# An antibody Fv against a Mitsuokella Sel1 repeat protein

The target, a Sel1 repeat family protein from Mitsuokella, possibly a single domain of it: MHGSVLAGALLNRGINSYKAGHYEAALHDLFIADKQGHMKAARYIGLCYENGYGVKKDVKKAAEWFHKAASRGDETKNAPKPSPRANA

The starting antibody Fv, with heavy and light variable domains: VH: QVQLQESGGGLVNLGGSMTLSCVASGFTFDDYVMSWVRQTPEKTLELVAAINNNGEKIYYPDTLKGRVTISRDNAKKTLYLQMSSLNFEDTALYYCARIILENPYIDYWGQGTTVTVSS VL: DIELTQSPPSLPVSLGDQVSISCRSSQSLLHSNGYTYLHWYLQKPGQSPKLVIYKISNRASGVPDRFSGSGSGTDFTLKISRVAAEDLGLYFCSQTTQEPLTFGSGTKLEIK

Predicted complex (target, then binder):
Amino acid sequence: MHGSVLAGALLNRGINSYKAGHYEAALHDLFIADKQGHMKAARYIGLCYENGYGVKKDVKKAAEWFHKAASRGDETKNAPKPSPRANA
Amino acid sequence: QVQLQESGGGLVNLGGSMTLSCVASGFTFDDYVMSWVRQTPEKTLELVAAINNNGEKIYYPDTLKGRVTISRDNAKKTLYLQMSSLNFEDTALYYCARIILENPYIDYWGQGTTVTVSS
Amino acid sequence: DIELTQSPPSLPVSLGDQVSISCRSSQSLLHSNGYTYLHWYLQKPGQSPKLVIYKISNRASGVPDRFSGSGSGTDFTLKISRVAAEDLGLYFCSQTTQEPLTFGSGTKLEIK
């Protein structure tokens, strides 16, 4: 869809909050963007769980979110790290 | 407590130019997509322009491209619409409108500013 | 652009009536994400539009439960079960499923 003034706006706000270190605000937007089908949101949610950004650190949840991102095709240049426990 | 206050309308000659302004208060302006919507004398609503929260993505209808410009000053919480080469079809009530991102729809409209194009 | 056609264009009523307003879109408003972004606005005389219903059937804050919305795909309905004086005015449907956002042709709800 060209002319993306509305499309992706919530995802972009979430990513900008993430880059600014405003992780609770970022997660609010990213969870909603994920439910709306924005493919990149899951990767950033995974990064938040992996590092404890705005949530308690949880590498198992991070791996689940990275897997969700990979299944949506968000894997080309920034493949998520798999959790070793999730693969055991 | 959300407020959108438009200004800059009035009588303008055919072929003329004008700038509309919208001052926002009561919310975090930088978090919203903003738009201009006009209502014709026949009461038809039509999107004139939209601009995303950081100003990087902009929409204009094909029929208005080249003679309208939307911009925003996030530090001043102000939205602008510049119009040129005005014709009679531009006579309308111009609304500043805020678009909520979580469920994209217009959730607040200003009171509008009237533009009347005359010869 | 998605065209929205409302019917009727004018709807004379008595207070207390049950009424329905139709909105038909030129193509499906079902988004690939599973949501349908069809909304309803009321513009009371001398006022700006205000949101009544969003995403088919969700009432906006402060909107009484006599307002309900329904529909799917291309056909949508706003129903008012007991019309009150404060319900009179101009109703618009609007869609944000596909950019650019567009508005319906309008339905004027007025006293007979």
């Amino acid at each position: 869809m060209h002319g993306s003034v509305l499309a992706g706006a919530l995802l972009n706000r979430g990513i900008n909050s993430y880059k600014a270190g405003h992780y609770e605000a970022a997660l609010h937007d990213l969870f909603i963007a994920d439910k709306q089908g924005h493919m990149k949101a899951a990767r950033y949610i995974g990064l938040c769980y992996e590092n404890g950004y705005g949530v308690k650190k949880d590498v198992k949840k991070a791996a689940e979110w990275f897997h969700k991102a990979a299944s949506r095709g968000d894997e080309t240049k920034n493949a998520p790290k798999p959790s070793p426990r999730a693969n055991a | 407590q959300v407020q959108l206050q438009e200004s800059g309308g009035g009588l303008v000659n055919l072929g003329g130019s004008m700038t509309l302004s919208c001052v926002a208060s009561g919310f975090t302006f930088d978090d919203y997509v903003m738009s201009w919507v006009r209502q014709t004398p026949e009461k038809t609503l039509e999107l004139v322009a939209a601009i995303n929260n950081n100003g990087e993505k902009i929409y204009y209808p094909d029929t208005l491209k080249g003679r309208v410009t939307i911009s925003r000053d996030n530090a001043k919480k102000t939205l602008y619409l510049q119009m040129s080469s005005l014709n009679f079809e531009d006579t309308a009530l111009y609304y500043c409108a805020r678009i909520i991102l979580e469920n994209p729809y217009i959730d607040y409209w200003g009171q509008g500013t009237t533009v009347t194009v005359s010869s | 652009d998605i065209e929205l056609t409302q019917s009727p264009p004018s709807l004379p009523v008595s207070l207390g009536d049950q009424v329905s307003i139709s909105c038909r879109s030129s193509q499906s408003l079902l988004h690939s994400n599973g949501y349908t972004y069809l909304h309803w606005y009321l513009q009371k005389p001398g006022q700006s539009p205000k949101l009544v219903i969003y995403k088919i059937s969700n009432r906006a804050s402060g909107v009484p439960d006599r307002f309900s919305g329904s529909g799917s795909g291309t056909d949508f309905t706003l129903k008012i079960s007991r019309v009150a004086a404060e319900d009179l005015g101009l109703y618009f449907c609007s869609q944000t499923t596909q950019e650019p956002l567009t508005f319906g042709s309008g339905t004027k709800l007025e006293i007979k």

The site comprised the target's N-terminal loop, M1 to A7, a helical stretch from A9 to N16, and a second helical stretch from H28 to Q36. Residues are numbered sequentially along each chain, and antibody positions are labelled heavy or light. All structures and outcomes here were computed predictions, not measurements. Each trial altered the incumbent, meaning the best design up to that point.

## The helical face and the N-terminal backbone

Against the starting design, heavy N53E in trial 1 was predicted to leave a far poorer binder. The asparagine, in CDR-H2, had only grazed target R13. A glutamate might have been expected to pair with that arginine, but the variant had no reliable pose, so contacts could not explain the loss.

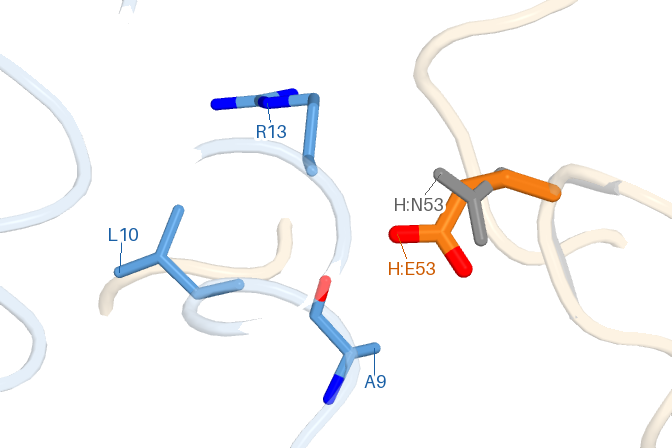
Heavy N53E overlaid on the earlier pose near target A9, L10 and R13, with the old side chain gray, the new one orange and target residues blue. Only one of the repeated predictions is pictured each time, with dashes for its possible hydrogen bonds; the text counts only contacts that most of the models share.

Relative to the incumbent, heavy I51D, heavy L101I and light E99D in trial 2 probably bound far worse. Heavy I51 had brushed target V5, and heavy L101 had rested on target A9, L10 and R13. Light E99 had lain along target S4 to L6 and hydrogen-bonded to the backbone of V5, L6 and A7. A shorter aspartate might not reach that backbone, but with no dependable pose and simultaneous changes, the cause stayed open.

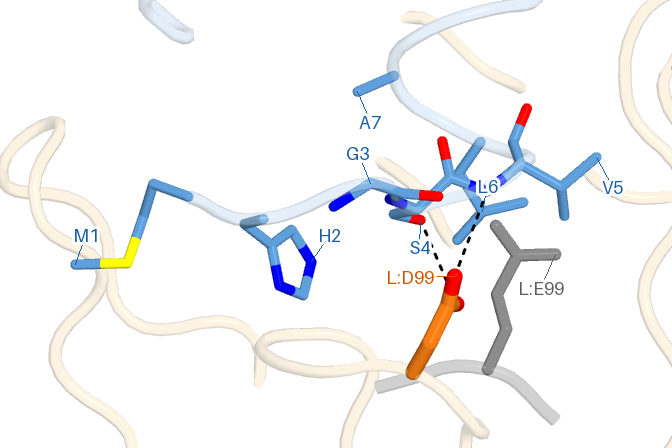
Light E99D beside the target's N-terminal loop, M1 to A7.

Introduced together in trial 3, heavy Y59M, heavy E102M and light N33I produced a large predicted loss in binding. Heavy Y59 had been marginal to target V5. Heavy E102 had formed a salt bridge with target R13 and lain against H28 and I32, despite the like charge of D29 nearby. Light N33 had hydrogen-bonded to the backbone of target Q36. Methionine and isoleucine cannot replace those polar side-chain interactions, a plausible explanation, though no trustworthy pose emerged and no change was isolated.

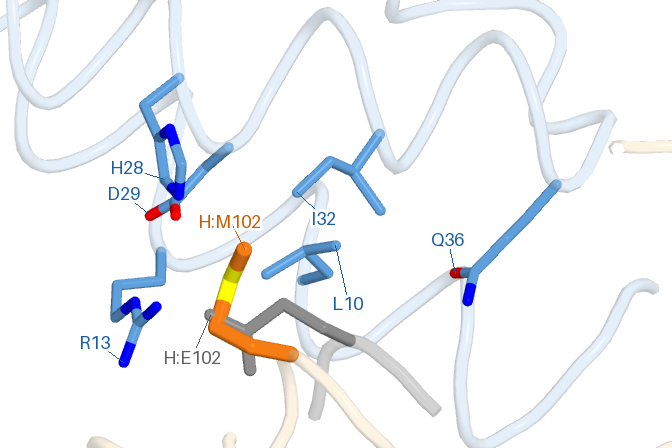
Heavy E102M among target L10, R13, H28, D29, I32 and Q36.

## Target L6, R13 and Q36

Owing to light T96V in trial 4, the modelled complex strengthened, and the variant became the incumbent. The threonine, in CDR-L3, had packed against target L6. Valine touched it only lightly, and heavy I99 lost its own contact with L6, so added packing did not explain the gain. Replacing a hydroxyl with a methyl may simply have suited the neighbourhood of a leucine.

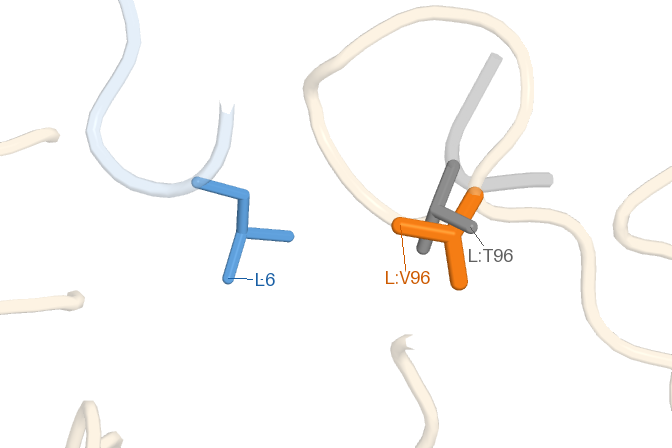
Light T96V next to target L6.

For predicted binding, heavy L101F in trial 5 was very harmful. Leucine at this CDR-H3 position had fitted against target A9, L10 and R13, whereas phenylalanine gave no credible pose. The ring kept the hydrophobic character, suggesting that the shape of the side chain mattered too.

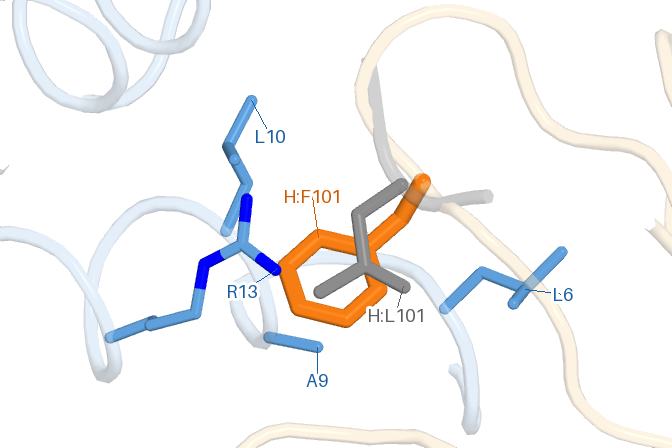
Heavy L101F with target L6, A9, L10 and R13.

Against the incumbent, heavy E56D in trial 6 was predicted to leave binding about unchanged. Neither acid held a steady contact with the target from this CDR-H2 position, and the charge was conserved. Heavy I99 regained its contact with target L6 to no evident benefit, and the change was not kept.

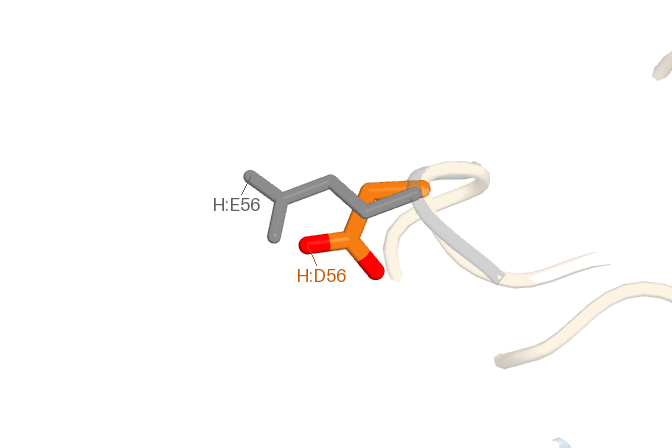
Heavy E56D, with no target residue close enough to draw.

Relative to the incumbent, light Y37M in trial 7 probably bound far worse. The CDR-L1 tyrosine had only skimmed target Q36, and methionine made no lasting contact. Elsewhere, heavy L101 gained a backbone hydrogen bond to target Q36 but came off R13, while heavy E102 lost a hydrogen bond to target H28. The tyrosine may therefore have helped to position CDR-H3.

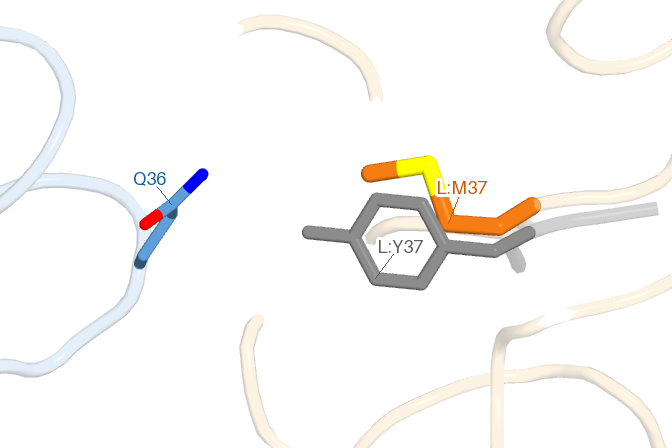
Light Y37M near target Q36.

Introduced into the incumbent, heavy L101T in trial 8 produced a large predicted loss in binding. No reliable pose remained. Threonine, smaller and more polar, probably could not cover target A9, L10 and R13 as leucine had. Together with the phenylalanine result, this suggested a need for both leucine's shape and its hydrophobicity.

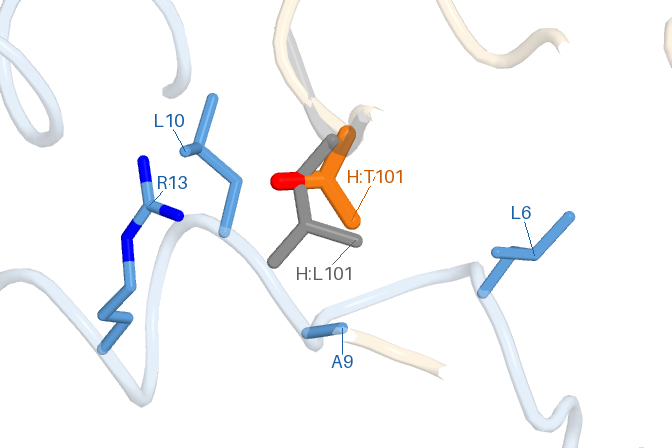
Heavy L101T overlaid on the incumbent's pose, with target L6, A9, L10 and R13.

## The V5 and L6 patch and the K35 edge

Owing to heavy A50S and heavy P104L in trial 9, the modelled complex strengthened, and both were carried forward. Serine sat against target V5, which alanine had scarcely reached. Proline had grazed target L6 and Q36, whereas leucine packed on L6. Heavy I99 also returned to L6, and heavy L101 gained a backbone hydrogen bond to target Q36. Fuller cover of the hydrophobic V5 and L6 pair was a plausible reason, though the trial did not separate the changes.

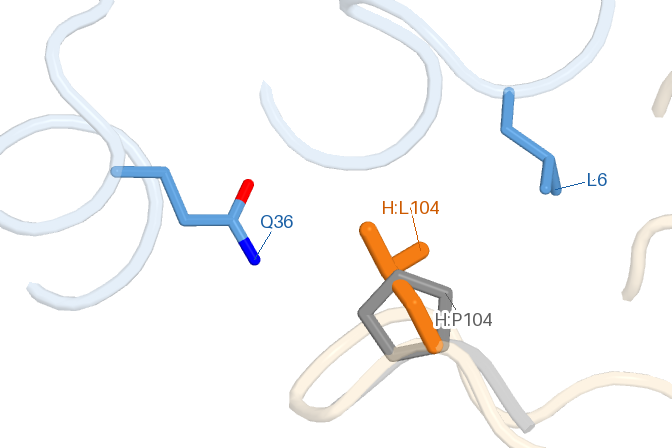
Heavy P104L with target L6 and Q36.

For predicted binding, the combination of heavy I51L, heavy I58T and light V96T in trial 10 was harmful. Both heavy positions stayed at the fringe of target V5, with T58 also brushing G3, and light 96 still just touched target L6. These contacts explained little, although the loss was consistent with undoing the earlier gain from valine.

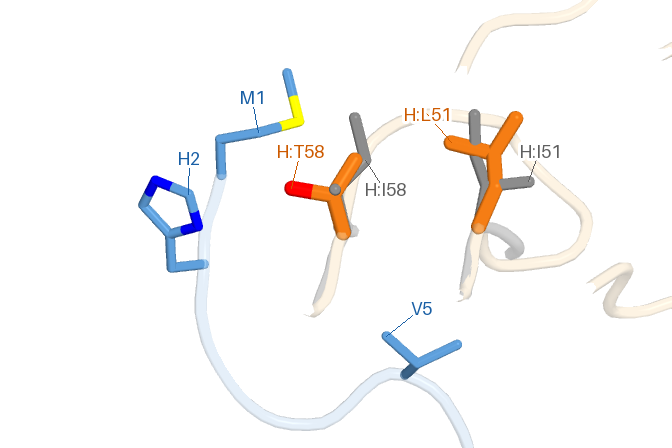
Heavy I58T and I51L near target M1, H2 and V5.

Against the incumbent, light Y35W, Y37W and V96T in trial 11 were predicted to leave a poorer binder. The tyrosines had made glancing contact with target K35 and Q36, respectively. Light W35 packed on both and hydrogen-bonded to the K35 backbone, light W37 packed on Q36, and light T96 lay closer against target L6. More contact thus brought no benefit. The restored threonine was again a suspect, so the tryptophans could not be judged alone.

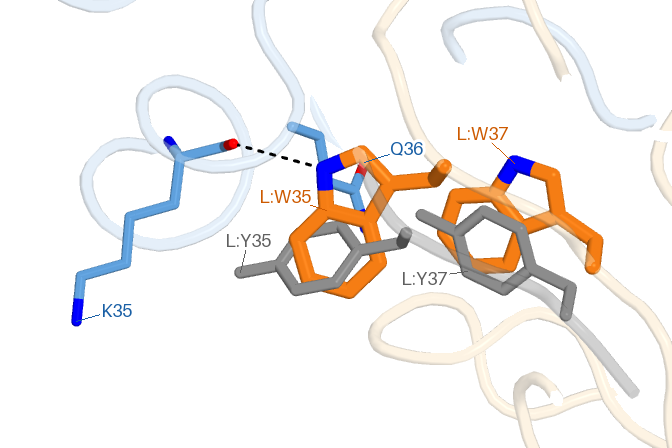
Light Y35W and Y37W beside target K35 and Q36.

Relative to the incumbent, heavy V33I, S50H and I51L in trial 12 probably bound far worse. Heavy I33 added target A9 to valine's contacts with V5 and L6, heavy H50 reached beyond V5 to L6, and heavy L51 stayed peripheral to V5. Light V96 closed on target L6 while heavy L104 lost it. The larger side chains may have crowded this patch, but neither was tested separately.

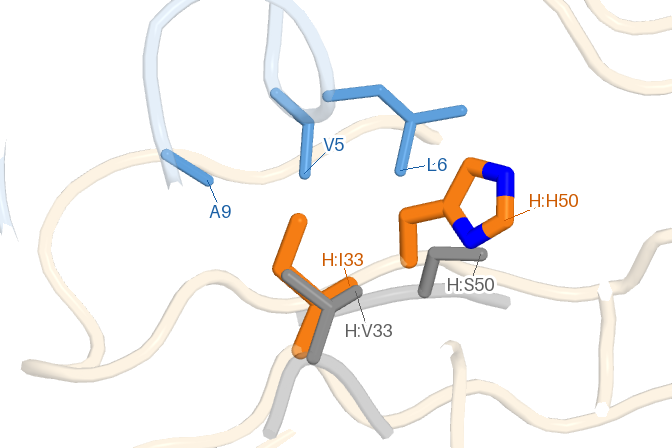
Heavy V33I and S50H against target V5, L6 and A9.

## CDR-H2 and the neighbouring loops

Introduced alone in trial 13, heavy I58T produced essentially no net change in predicted binding and was not kept. Threonine brushed target G3 as well as the V5 that isoleucine had grazed, and heavy K57 came off V5. This edge position seemed tolerant, making I58T an unlikely sole cause of the loss in trial 10.

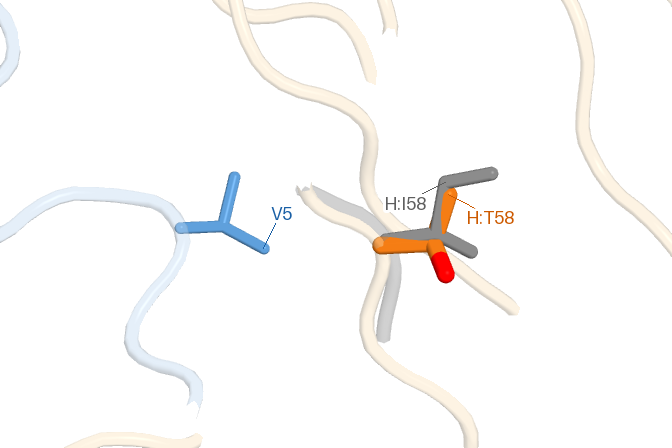
Heavy I58T near target V5.

Owing to heavy I51L, E56D and I100Y in trial 14, the modelled complex strengthened, and all were carried forward. Position 51 still barely reached target V5, and positions 56 and 100 had no steady target contact before or after. The differences lay elsewhere: heavy N53 gained a hydrogen bond to the target A9 backbone, heavy N54 gained one to target N16, and light V96 packed on L6. Heavy D31 lost its backbone hydrogen bond to target R13, and heavy L104 left L6. An indirect adjustment of the loops seemed likely. E56D had been neutral in an earlier design, but no single change could be credited.

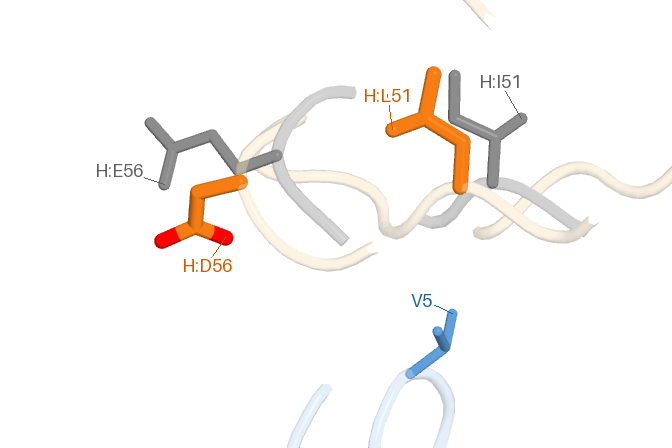
Heavy I51L and E56D, with target V5.

For predicted binding, the combination of heavy L51E, heavy K57V and light E99Y in trial 15 was very harmful, leaving no dependable pose. Heavy L51 had grazed target V5, and heavy K57 had packed on it. Tyrosine at light 99 removed the carboxylate suited to the exposed backbone of target V5 to A7. As in trial 2, however, position 51 had also become acidic, so either alteration could have contributed.

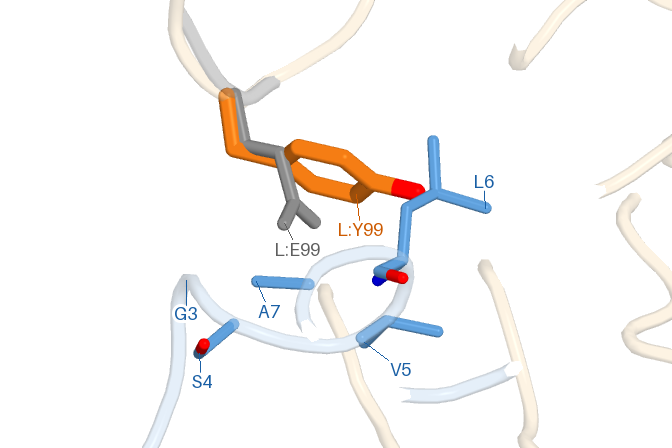
Light E99Y overlaid on the incumbent's pose along target G3 to A7.

Against the incumbent, heavy S50A in trial 16 was predicted to leave binding about the same, and serine stayed. Alanine loosened the contact with target V5 at no apparent cost. That hinted that P104L had mattered more in trial 9, although the surrounding design had since changed.

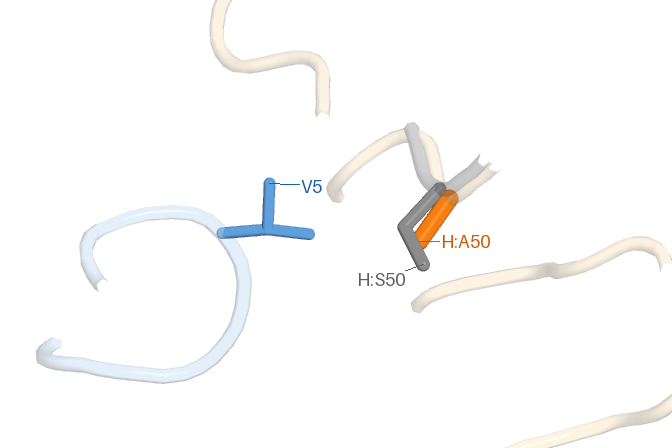
Heavy S50A next to target V5.

Relative to the incumbent, heavy N52D, heavy I99V and light Y35F in trial 17 probably bound about the same and were not kept. Heavy D52 touched target V5 less than asparagine had, while heavy V99 and light F35 preserved the packing on target L6 and K35, respectively. Heavy D31 regained its backbone hydrogen bond to target R13 as heavy N53 lost its bond to A9. These conservative changes appeared tolerable together, though opposing effects may have cancelled.

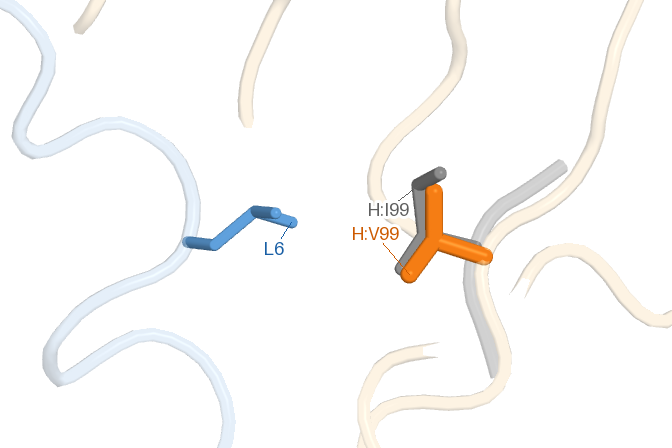
Heavy I99V against target L6.

## The whole interface

The best design came from trial 14 and carried heavy A50S, I51L, E56D, I100Y and P104L with light T96V. It had a confidently modelled interface and was predicted to bind far better than the start.

Its sequence: VH: QVQLQESGGGLVNLGGSMTLSCVASGFTFDDYVMSWVRQTPEKTLELVASLNNNGDKIYYPDTLKGRVTISRDNAKKTLYLQMSSLNFEDTALYYCARIYLENLYIDYWGQGTTVTVSS VL: DIELTQSPPSLPVSLGDQVSISCRSSQSLLHSNGYTYLHWYLQKPGQSPKLVIYKISNRASGVPDRFSGSGSGTDFTLKISRVAAEDLGLYFCSQVTQEPLTFGSGTKLEIK

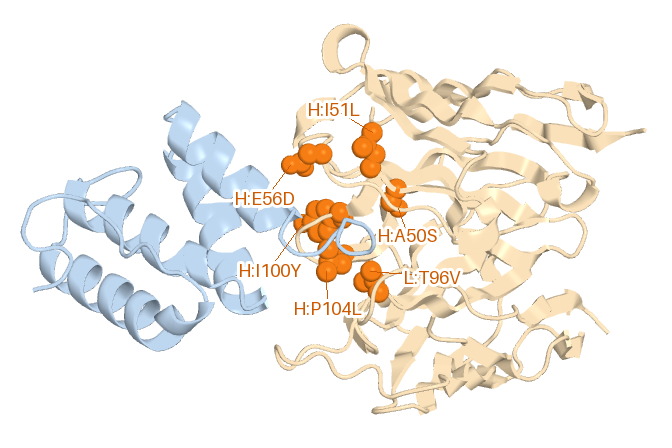
The final complex, with the target pale blue, the binder pale orange and side chains that differ from the start as orange spheres.

The predictions favored compact, mostly nonpolar cover for target V5 and L6: valine at light 96 and heavy 33, an aliphatic residue at heavy 99, and serine or alanine at heavy 50. Leucine at heavy 104 accompanied a gain, though its L6 contact did not persist. On the helical face, they favored leucine at heavy 101 against target A9, L10 and R13, and tyrosine at light 37 near Q36.

The favored design also kept its polar anchors: heavy E102 for target R13 and H28, light E99 for the N-terminal backbone, and light N33 for the Q36 backbone. These were changed only in combinations, so their individual importance remained an inference. Heavy N53 and N54 added hydrogen bonds to target A9 and N16.

The predictions argued against glutamate at heavy 53, phenylalanine or threonine at heavy 101, methionine at light 37 and threonine at light 96. Less certainly, they disfavored acids at heavy 51 and extra bulk at heavy 33 and 50. Added contact alone was a poor guide to predicted binding.